Our target is a VapC family toxin from a type II toxin-antitoxin system of Nostocales: MSIYILDTNIVTLLQHEDNQIIQRIRVVDSSNIFVTTITLEEQLKGRLAIINKCNSNQNLQGLASAHRNLKLTQNFFCSLNLLEFNEAACECYKKLRQQKINRGSQDLRIAAIALVNRAIVVTQNRQDFKKVPDLSIEDWTR

Our starting binder is an antibody Fv: VH: EVTLKESGPALVKPTQTLTLTCTFSGFLSRFNVIEIGWIRQPPGKALEWLANIRWSGDKFYNPSLKNRLTISKDTSKNQVVLTMTNMDPVDTATYYCARVYFGVISVWGQGTMVTVSS VL: DIQMTQSPSSLSASVGDRVTITCLASEDIFGELAWYQQKPGKAPKLLIYAADGLQSGVPSRFSGSGSGTDYTLTISSLQPEDFATYYCQQHGALPLTFGGGTKVEIK

The two are predicted to dock like this:
């Protein structure tokens, strides 16, 4: 049984109900589909940035909407199988950086989580993830 | 895939209450928060948001119409119901049921035309 | 309420042209802007979310950009099937509000 990790872009497509992603999820055992705390961090960072801007501009109506969106983000990730960037993934990430795999640090951390879990990364960015040795990759939008 | 279908009357007399039902399917409850909204479009005019309901029970209404609108859900039938009181000819429009996520309308129903006239 | 001012209200263009439609919000919407395409007699279809996110299945000739209050939809090479009315919609605050639409006519 294959374990799948959705990268941040694929999670965004899932959140917007992309038909290709949904169809692939229906045929895969949902207990084998995971997201990461890297993606959670990226989406929360975006929500917190808007809250900070609303506070700075004294925009109370925008602030209420920003907090509503923060709650939605929390609810979405609470419903998912969530993998953390644990000690093993940290060690894997260090080794990948030492190999001068020069990609954005967030993608490389997702790759490290996938390697230590022997998981397949689901992504539209095959070119960047292919540079990671021994990483299995699929693009569910093709 | 998410699908939505509107049902309700095509003709309503002024002052009557309009009741529209949205029947939906295709949500992956594990990976998606279910939120259904209603949007209307008068002939040849722009779109107007009416109301949303989350499957948690949270409800959101357009303030300009909130005294006239009620949105509810029937979880056993995968249905959302919108009622709009005191209909007027200016409320003549196509009414859309929609899947909403973070305020983005990702999937639209085909719409149902409601005409308000004597 | 956040007012969305969309311009132009209509335009005529030839196949192959680059088309630009603008949307101005009355206050900062933090990139929370969507674009929709609507053909006569049909429901709208989502093209762009969060200012620049291309919805799956939408041709790459469509792109979105902008920040703050100023947003743009670009069609890089207009095709015959792009004849439609285009709407912007902010999703940064309730009530959700739409622009007035831009009707794109192909010469």
């Amino acid at each position: 049984m294959s374990i799948y990790i959705l990268d941040t872009n694929i999670v965004t497509l899932l959140q917007h109900e992309d038909n290709q992603i949904i169809q692939r999820i229906r045929v895969v055992d949902s207990s084998n589909i995971f997201v990461t705390t890297i993606t959670l961090e990226e989406q929360l960072k975006g929500r917190l940035a808007i809250i900070n801007k609303c506070n700075s501009n004294q925009n109370l109506q925008g602030l209420a909407s920003a907090h509503r969106n923060l709650k939605l983000t929390q609810n979405f990730f609470c419903s998912l199988n969530l993998l953390e960037f644990n000690e093993a993934a940290c060690e894997c990430y260090k080794k990948l950086r030492q190999q001068k795999i020069n990609r954005g640090s967030q993608d490389l951390r997702i790759a490290a989580i996938a390697l230590v879990n022997r998981a397949i990364v689901v992504t539209q960015n095959r070119q960047d993830f292919k540079k990671v040795p021994d990483l299995s990759i699929e693009d569910w939008t093709r | 895939e998410v699908t939505l279908k509107e049902s309700g009357p095509a003709l309503v007399k002024p002052t009557q209450t309009l009741t529209l039902t949205c029947t939906f399917s295709g949500f992956l409850s594990r990976f998606n928060v279910i939120e259904i909204g209603w949007i209307r479009q008068p002939p040849g005019k722009a779109l107007e948001w009416l109301a949303n309901i989350r499957w948690s029970g949270d409800k959101f209404y357009n303030p300009s119409l909130k005294n006239r609108l009620t949105i509810s859900k029937d979880t056993s039938k995968n249905q959302v119901v919108l009622t709009m009181t005191n209909m007027d000819p200016v409320d003549t429009a196509t009414y859309y049921c929609a899947r909403v996520y973070f305020g983005v309308i990702s999937v639209w129903g085909q719409g149902t035309m409601v005409t308000v006239s004597s | 309420d956040i007012q969305m001012t969309q311009s132009p209200s209509s335009l005529s263009a030839s196949v192959g042209d680059r088309v630009t439609i603008t949307c101005l919000a009355s206050e900062d919407i933090f990139g929370e802007l969507a674009w929709y395409q609507q053909k006569p007699g049909k429901a709208p279809k989502l093209l762009i979310y969060a200012a620049d996110g291309l919805q799956s299945g939408v041709p790459s000739r469509f792109s979105g950009s902008g920040s703050g209050t100023d947003y743009t939809l670009t069609i890089s090479s207009l095709q015959p099937e792009d004849f439609a009315t285009y709407y912007c919609q902010q999703h940064g605050a309730l009530p959700l509000t739409f622009g007035g639409g831009t009707k794109v006519e192909i010469k």

The site is mostly helical. The heavy chain meets target E17, the stretch from I22 to R26, and the helix bearing R68 and L72. The light chain covers target T12, H16 and D18, along with a patch around I50, K53 and C54. Numbering runs sequentially along each chain and follows no antibody scheme. Every structure and every effect on binding here comes from computation, with no experiment behind it.

We begin with light F30L, in CDR-L1, where the phenylalanine rests against target I50, K53 and C54. Predicted affinity falls. The mutant cannot be placed reliably on the target, so we have no contacts to explain the drop. The parent sequence, our best so far, keeps its phenylalanine.

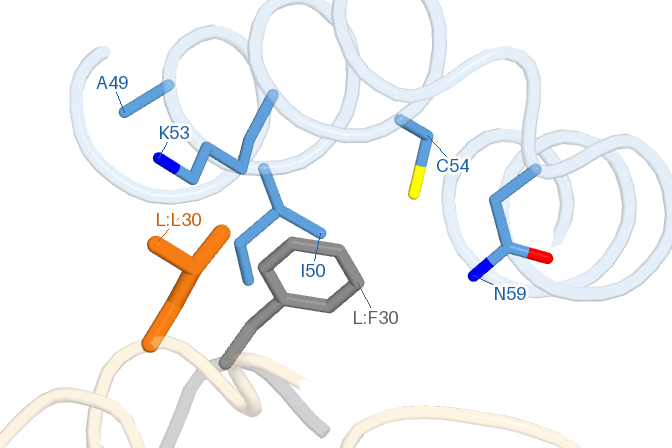
Light F30L, with the old side chain in gray, the new one in orange, and target residues including I50, K53 and C54 in blue. Here and below, any dashes link polar atoms that lie close in one sampled model; some don't hold up in repeat predictions, and the text doesn't count them.

Now take light Q55L, in CDR-L2. The glutamine just grazes target H16. This mutation is computed to be strongly favorable. Leucine makes only glancing contact with target L13, H16 and D18, but its surroundings change. Heavy S106 now lies against target H16, heavy V107 meets target E17, and light S56 trades its packing against target D18 for a backbone hydrogen bond. A nonpolar side chain here may help both chains settle around this stretch. Light Q55L joins the parent sequence.

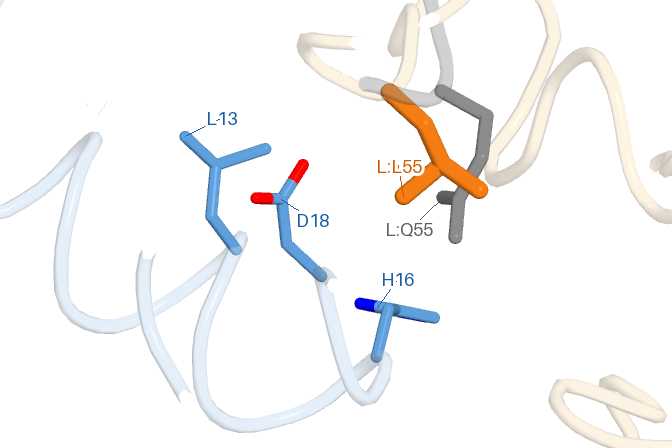
Light Q55L beside target L13, H16 and D18.

On that background, light F30I puts a branched aliphatic side chain in place of the ring covering target I50, K53 and C54. The change is predicted to be damaging. Isoleucine holds target I50 and K53 but misses C54. Elsewhere, heavy N32 gains a hydrogen bond to target E17 and heavy Y101 reaches target H16, apparently too little to offset the reduced coverage. We keep phenylalanine.

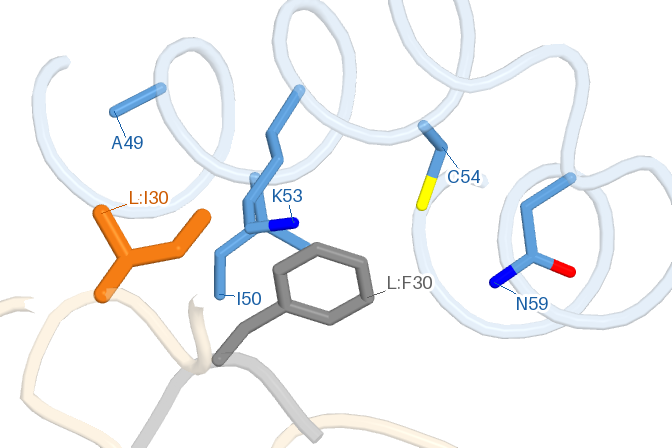
Light F30I with target A49, I50, K53, C54 and N59.

Light L55P replaces the leucine that brushes target L13, H16 and D18. The result is computed to be unfavorable. Proline retains only a faint touch on target D18, and the contacts made by heavy S106 and V107 disappear. Those contacts are absent with both glutamine and proline, which suggests that leucine acts by supporting its neighbors. Leucine stays.

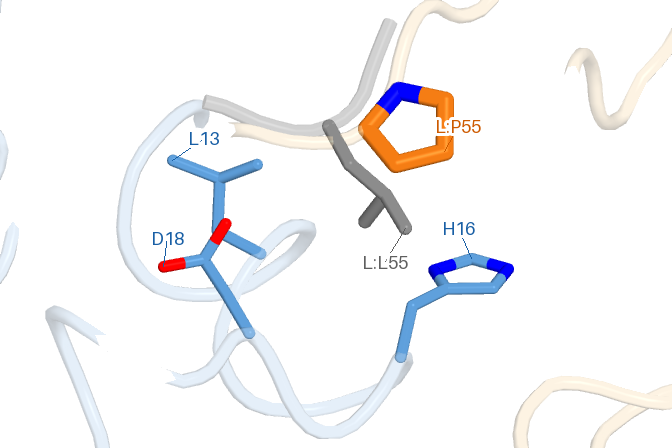
Light L55P near target L13, H16 and D18.

Over in CDR-L3, light G92L adds a side chain where glycine scarcely reaches target S65. Predicted affinity rises. The leucine skims target I50, C54, N59, G62 and S65. Around it, light E27 gains a hydrogen bond to target N59, light F30 reaches target N57, and light A93 meets target Q61. The added bulk probably fills spare room and steadies the adjacent loops. We carry this mutation forward with light Q55L.

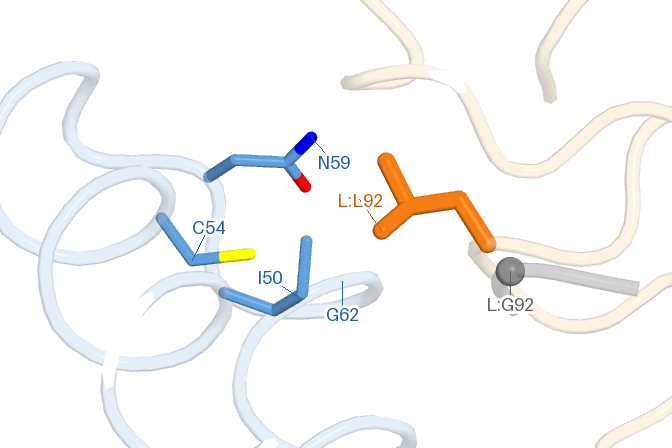
Light G92L among target I50, C54, N59 and G62.

What about light S56I? This CDR-L2 serine hydrogen bonds to target D18 and Q20, bonds to D18 through its backbone too, and sits against target T141. The mutation is predicted to be damaging. Isoleucine presses against target L13, D18, Q124 and T141, but the hydrogen bonds are gone. Nonpolar contact seems a poor exchange beside an aspartate and a glutamine, so serine remains.

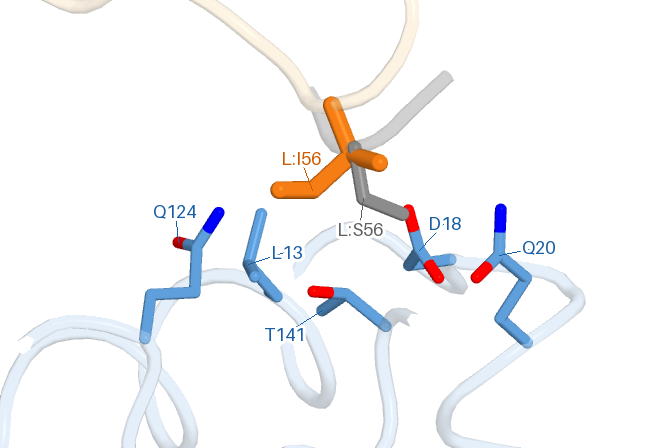
Light S56I with target L13, D18, Q20, Q124 and T141.

We return to light F30L, now in a parent sequence with leucines at light 55 and 92. Here the ring contacts target I50, K53, C54 and N57. Predicted affinity is essentially unchanged. Leucine reaches only target I50 and K53, just as isoleucine does. Perhaps light L92, which also approaches target C54, makes the ring less necessary, although the two F30L mutants differ at light 55 as well. With no gain, the parent sequence stands.

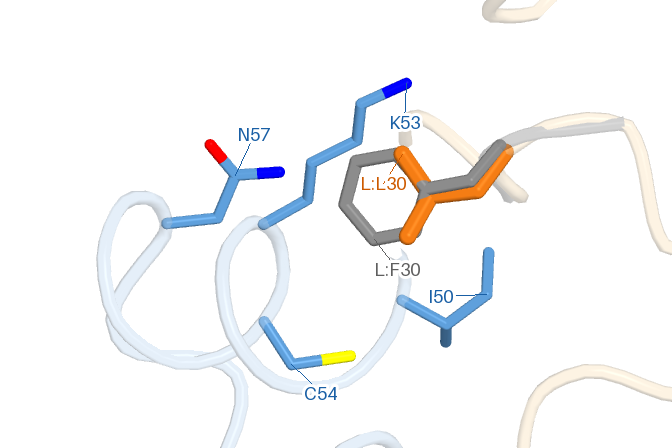
Light F30L against target I50, K53, C54 and N57.

Turning to CDR-H1, heavy F27Y adds a hydroxyl to a ring in marginal contact with target E17 and R26. It is predicted to be tolerated, without benefit. Tyrosine still grazes target E17, while light F30 loses touch with target N57. The hydroxyl finds no hydrogen bond on the target, which may be why it adds nothing. We leave it out.

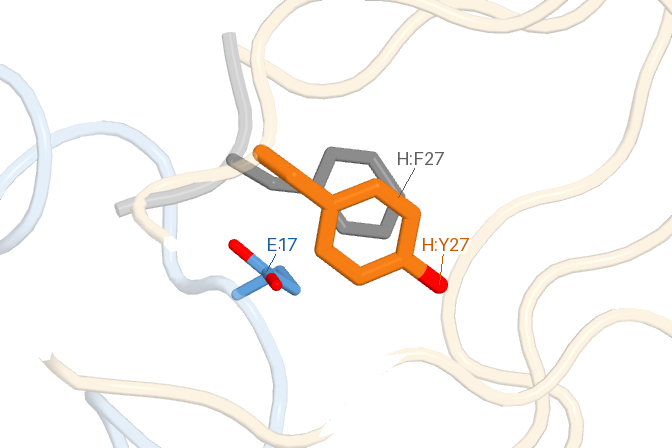
Heavy F27Y next to target E17.

Light E32Y, in CDR-L1, swaps an acid for an aromatic ring. The glutamate forms a salt bridge with target R47 in the starting design, but in the current parent sequence it only brushes target R47 and I50. Predicted affinity holds level. Tyrosine leans on target I50, heavy D58 gains a salt bridge to target K71, and the light L92 backbone bonds to target S65, while light F30 loses target N57. These changes apparently bring no net advantage, and glutamate stays.

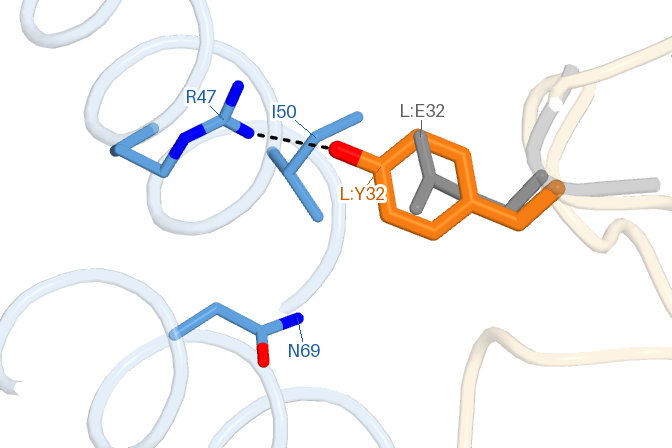
Light E32Y with target R47, I50 and N69.

Light E32T puts a small polar residue in place of that same glutamate at the edge of target R47 and I50. This mutant is computed to be neutral, and we set it aside. Threonine keeps just a slight contact with target I50. Since three quite different side chains fare alike, the position probably contributes little in this background.

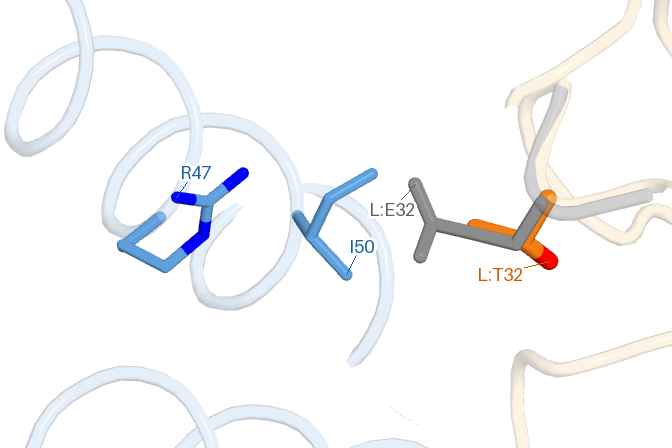
Light E32T beside target R47 and I50.

Light Y49Q takes us into the framework, where the tyrosine lies against target T12 and H16. Here predicted affinity falls. Glutamine maintains contact with target H16 but lets go of T12. A broad, rigid ring likely spans these residues, a helical turn apart, better than a flexible amide can. We retain tyrosine.

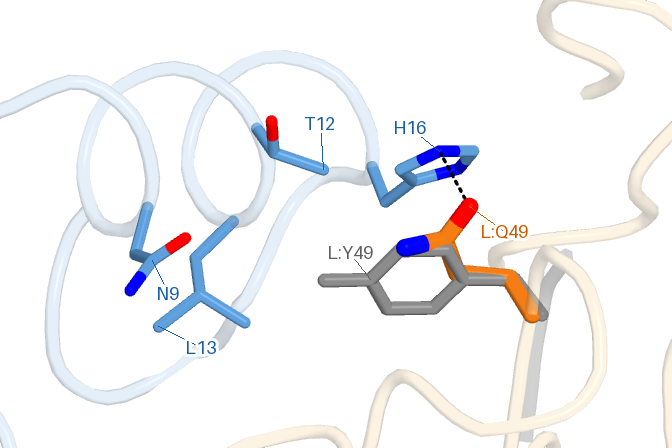
Light Y49Q with target N9, T12, L13 and H16.

Heavy V33E introduces a charge into CDR-H1, where valine touches target L72 and N75. The mutation is predicted to be advantageous. Glutamate keeps target L72 but loses N75. Heavy F31 also loses target L14, heavy F102 loses target R47, and heavy Y101 gives up its hydrogen bond to target Q15. The contacts do not explain the gain. An acid might suit a target helix carrying R68 and K71, but no new salt bridge appears. Heavy V33E enters the parent sequence.

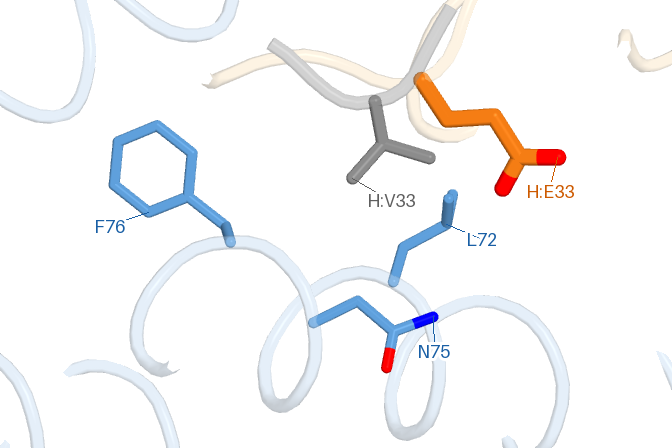
Heavy V33E facing target L72, N75 and F76.

Back in CDR-L1, light E27N shortens and neutralizes a side chain that hydrogen bonds to target N59. Predicted affinity stays about where it is. Asparagine has no persistent contact with the target, so that bond is probably worth little, as is common when water can substitute. The parent sequence keeps glutamate.

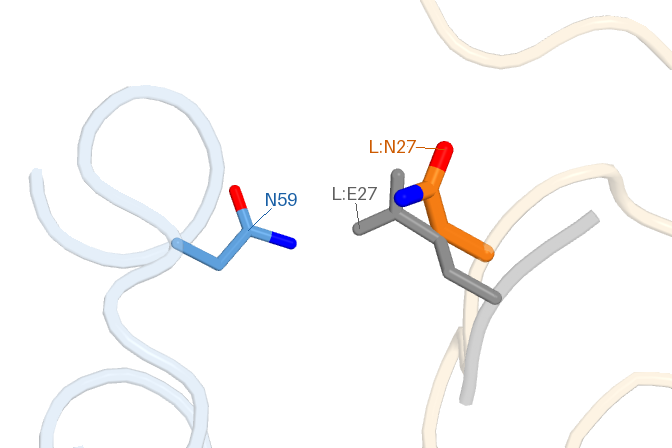
Light E27N near target N59.

In CDR-H2, heavy F60L replaces a ring that rests on target R68. The substitution is predicted to be tolerated, with no improvement. Leucine hardly reaches the arginine, suggesting that close aromatic contact is dispensable here. The mutation is not carried forward.

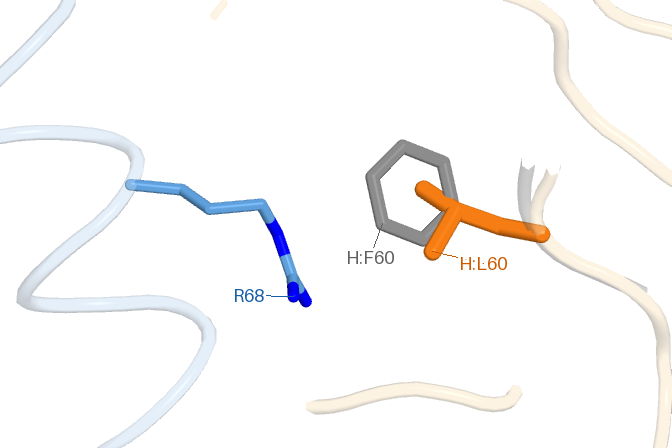
Heavy F60L alongside target R68.

The best design therefore combines light Q55L, light G92L and heavy V33E. Its interface is modelled with confidence, and its predicted affinity is far above that of the start: VH: EVTLKESGPALVKPTQTLTLTCTFSGFLSRFNEIEIGWIRQPPGKALEWLANIRWSGDKFYNPSLKNRLTISKDTSKNQVVLTMTNMDPVDTATYYCARVYFGVISVWGQGTMVTVSS VL: DIQMTQSPSSLSASVGDRVTITCLASEDIFGELAWYQQKPGKAPKLLIYAADGLLSGVPSRFSGSGSGTDYTLTISSLQPEDFATYYCQQHLALPLTFGGGTKVEIK

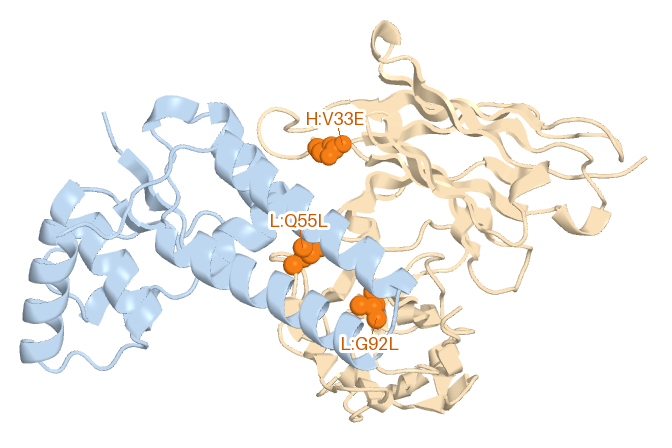
The whole final complex, with the target in pale blue, the binder in pale orange, and light L55, light L92 and heavy E33 as orange spheres.

So what does this target want? The predictions favor leucine at light 55, near target H16 and D18, which gives the largest gain. They also favor leucine at light 92, near target I50 and C54, and glutamate at heavy 33, against target L72, though the reason for that preference is uncertain.

They favor keeping a small hydrogen-bonding residue at light 56 for target D18 and Q20, and an aromatic ring at light 49 across target T12 and H16. Phenylalanine is the safest choice at light 30, where tolerance for leucine depends on the background. Heavy L28, against target I22, I25 and R26, heavy R99, paired with target E17, and heavy Y101 and F102, on target L72, also support the modelled interface, but no mutant tests them.

Light 27 and 32 and heavy 27 and 60 accept the substitutions tried. What the predictions advise against is glutamine or proline at light 55, isoleucine at light 30 or 56, and glutamine at light 49.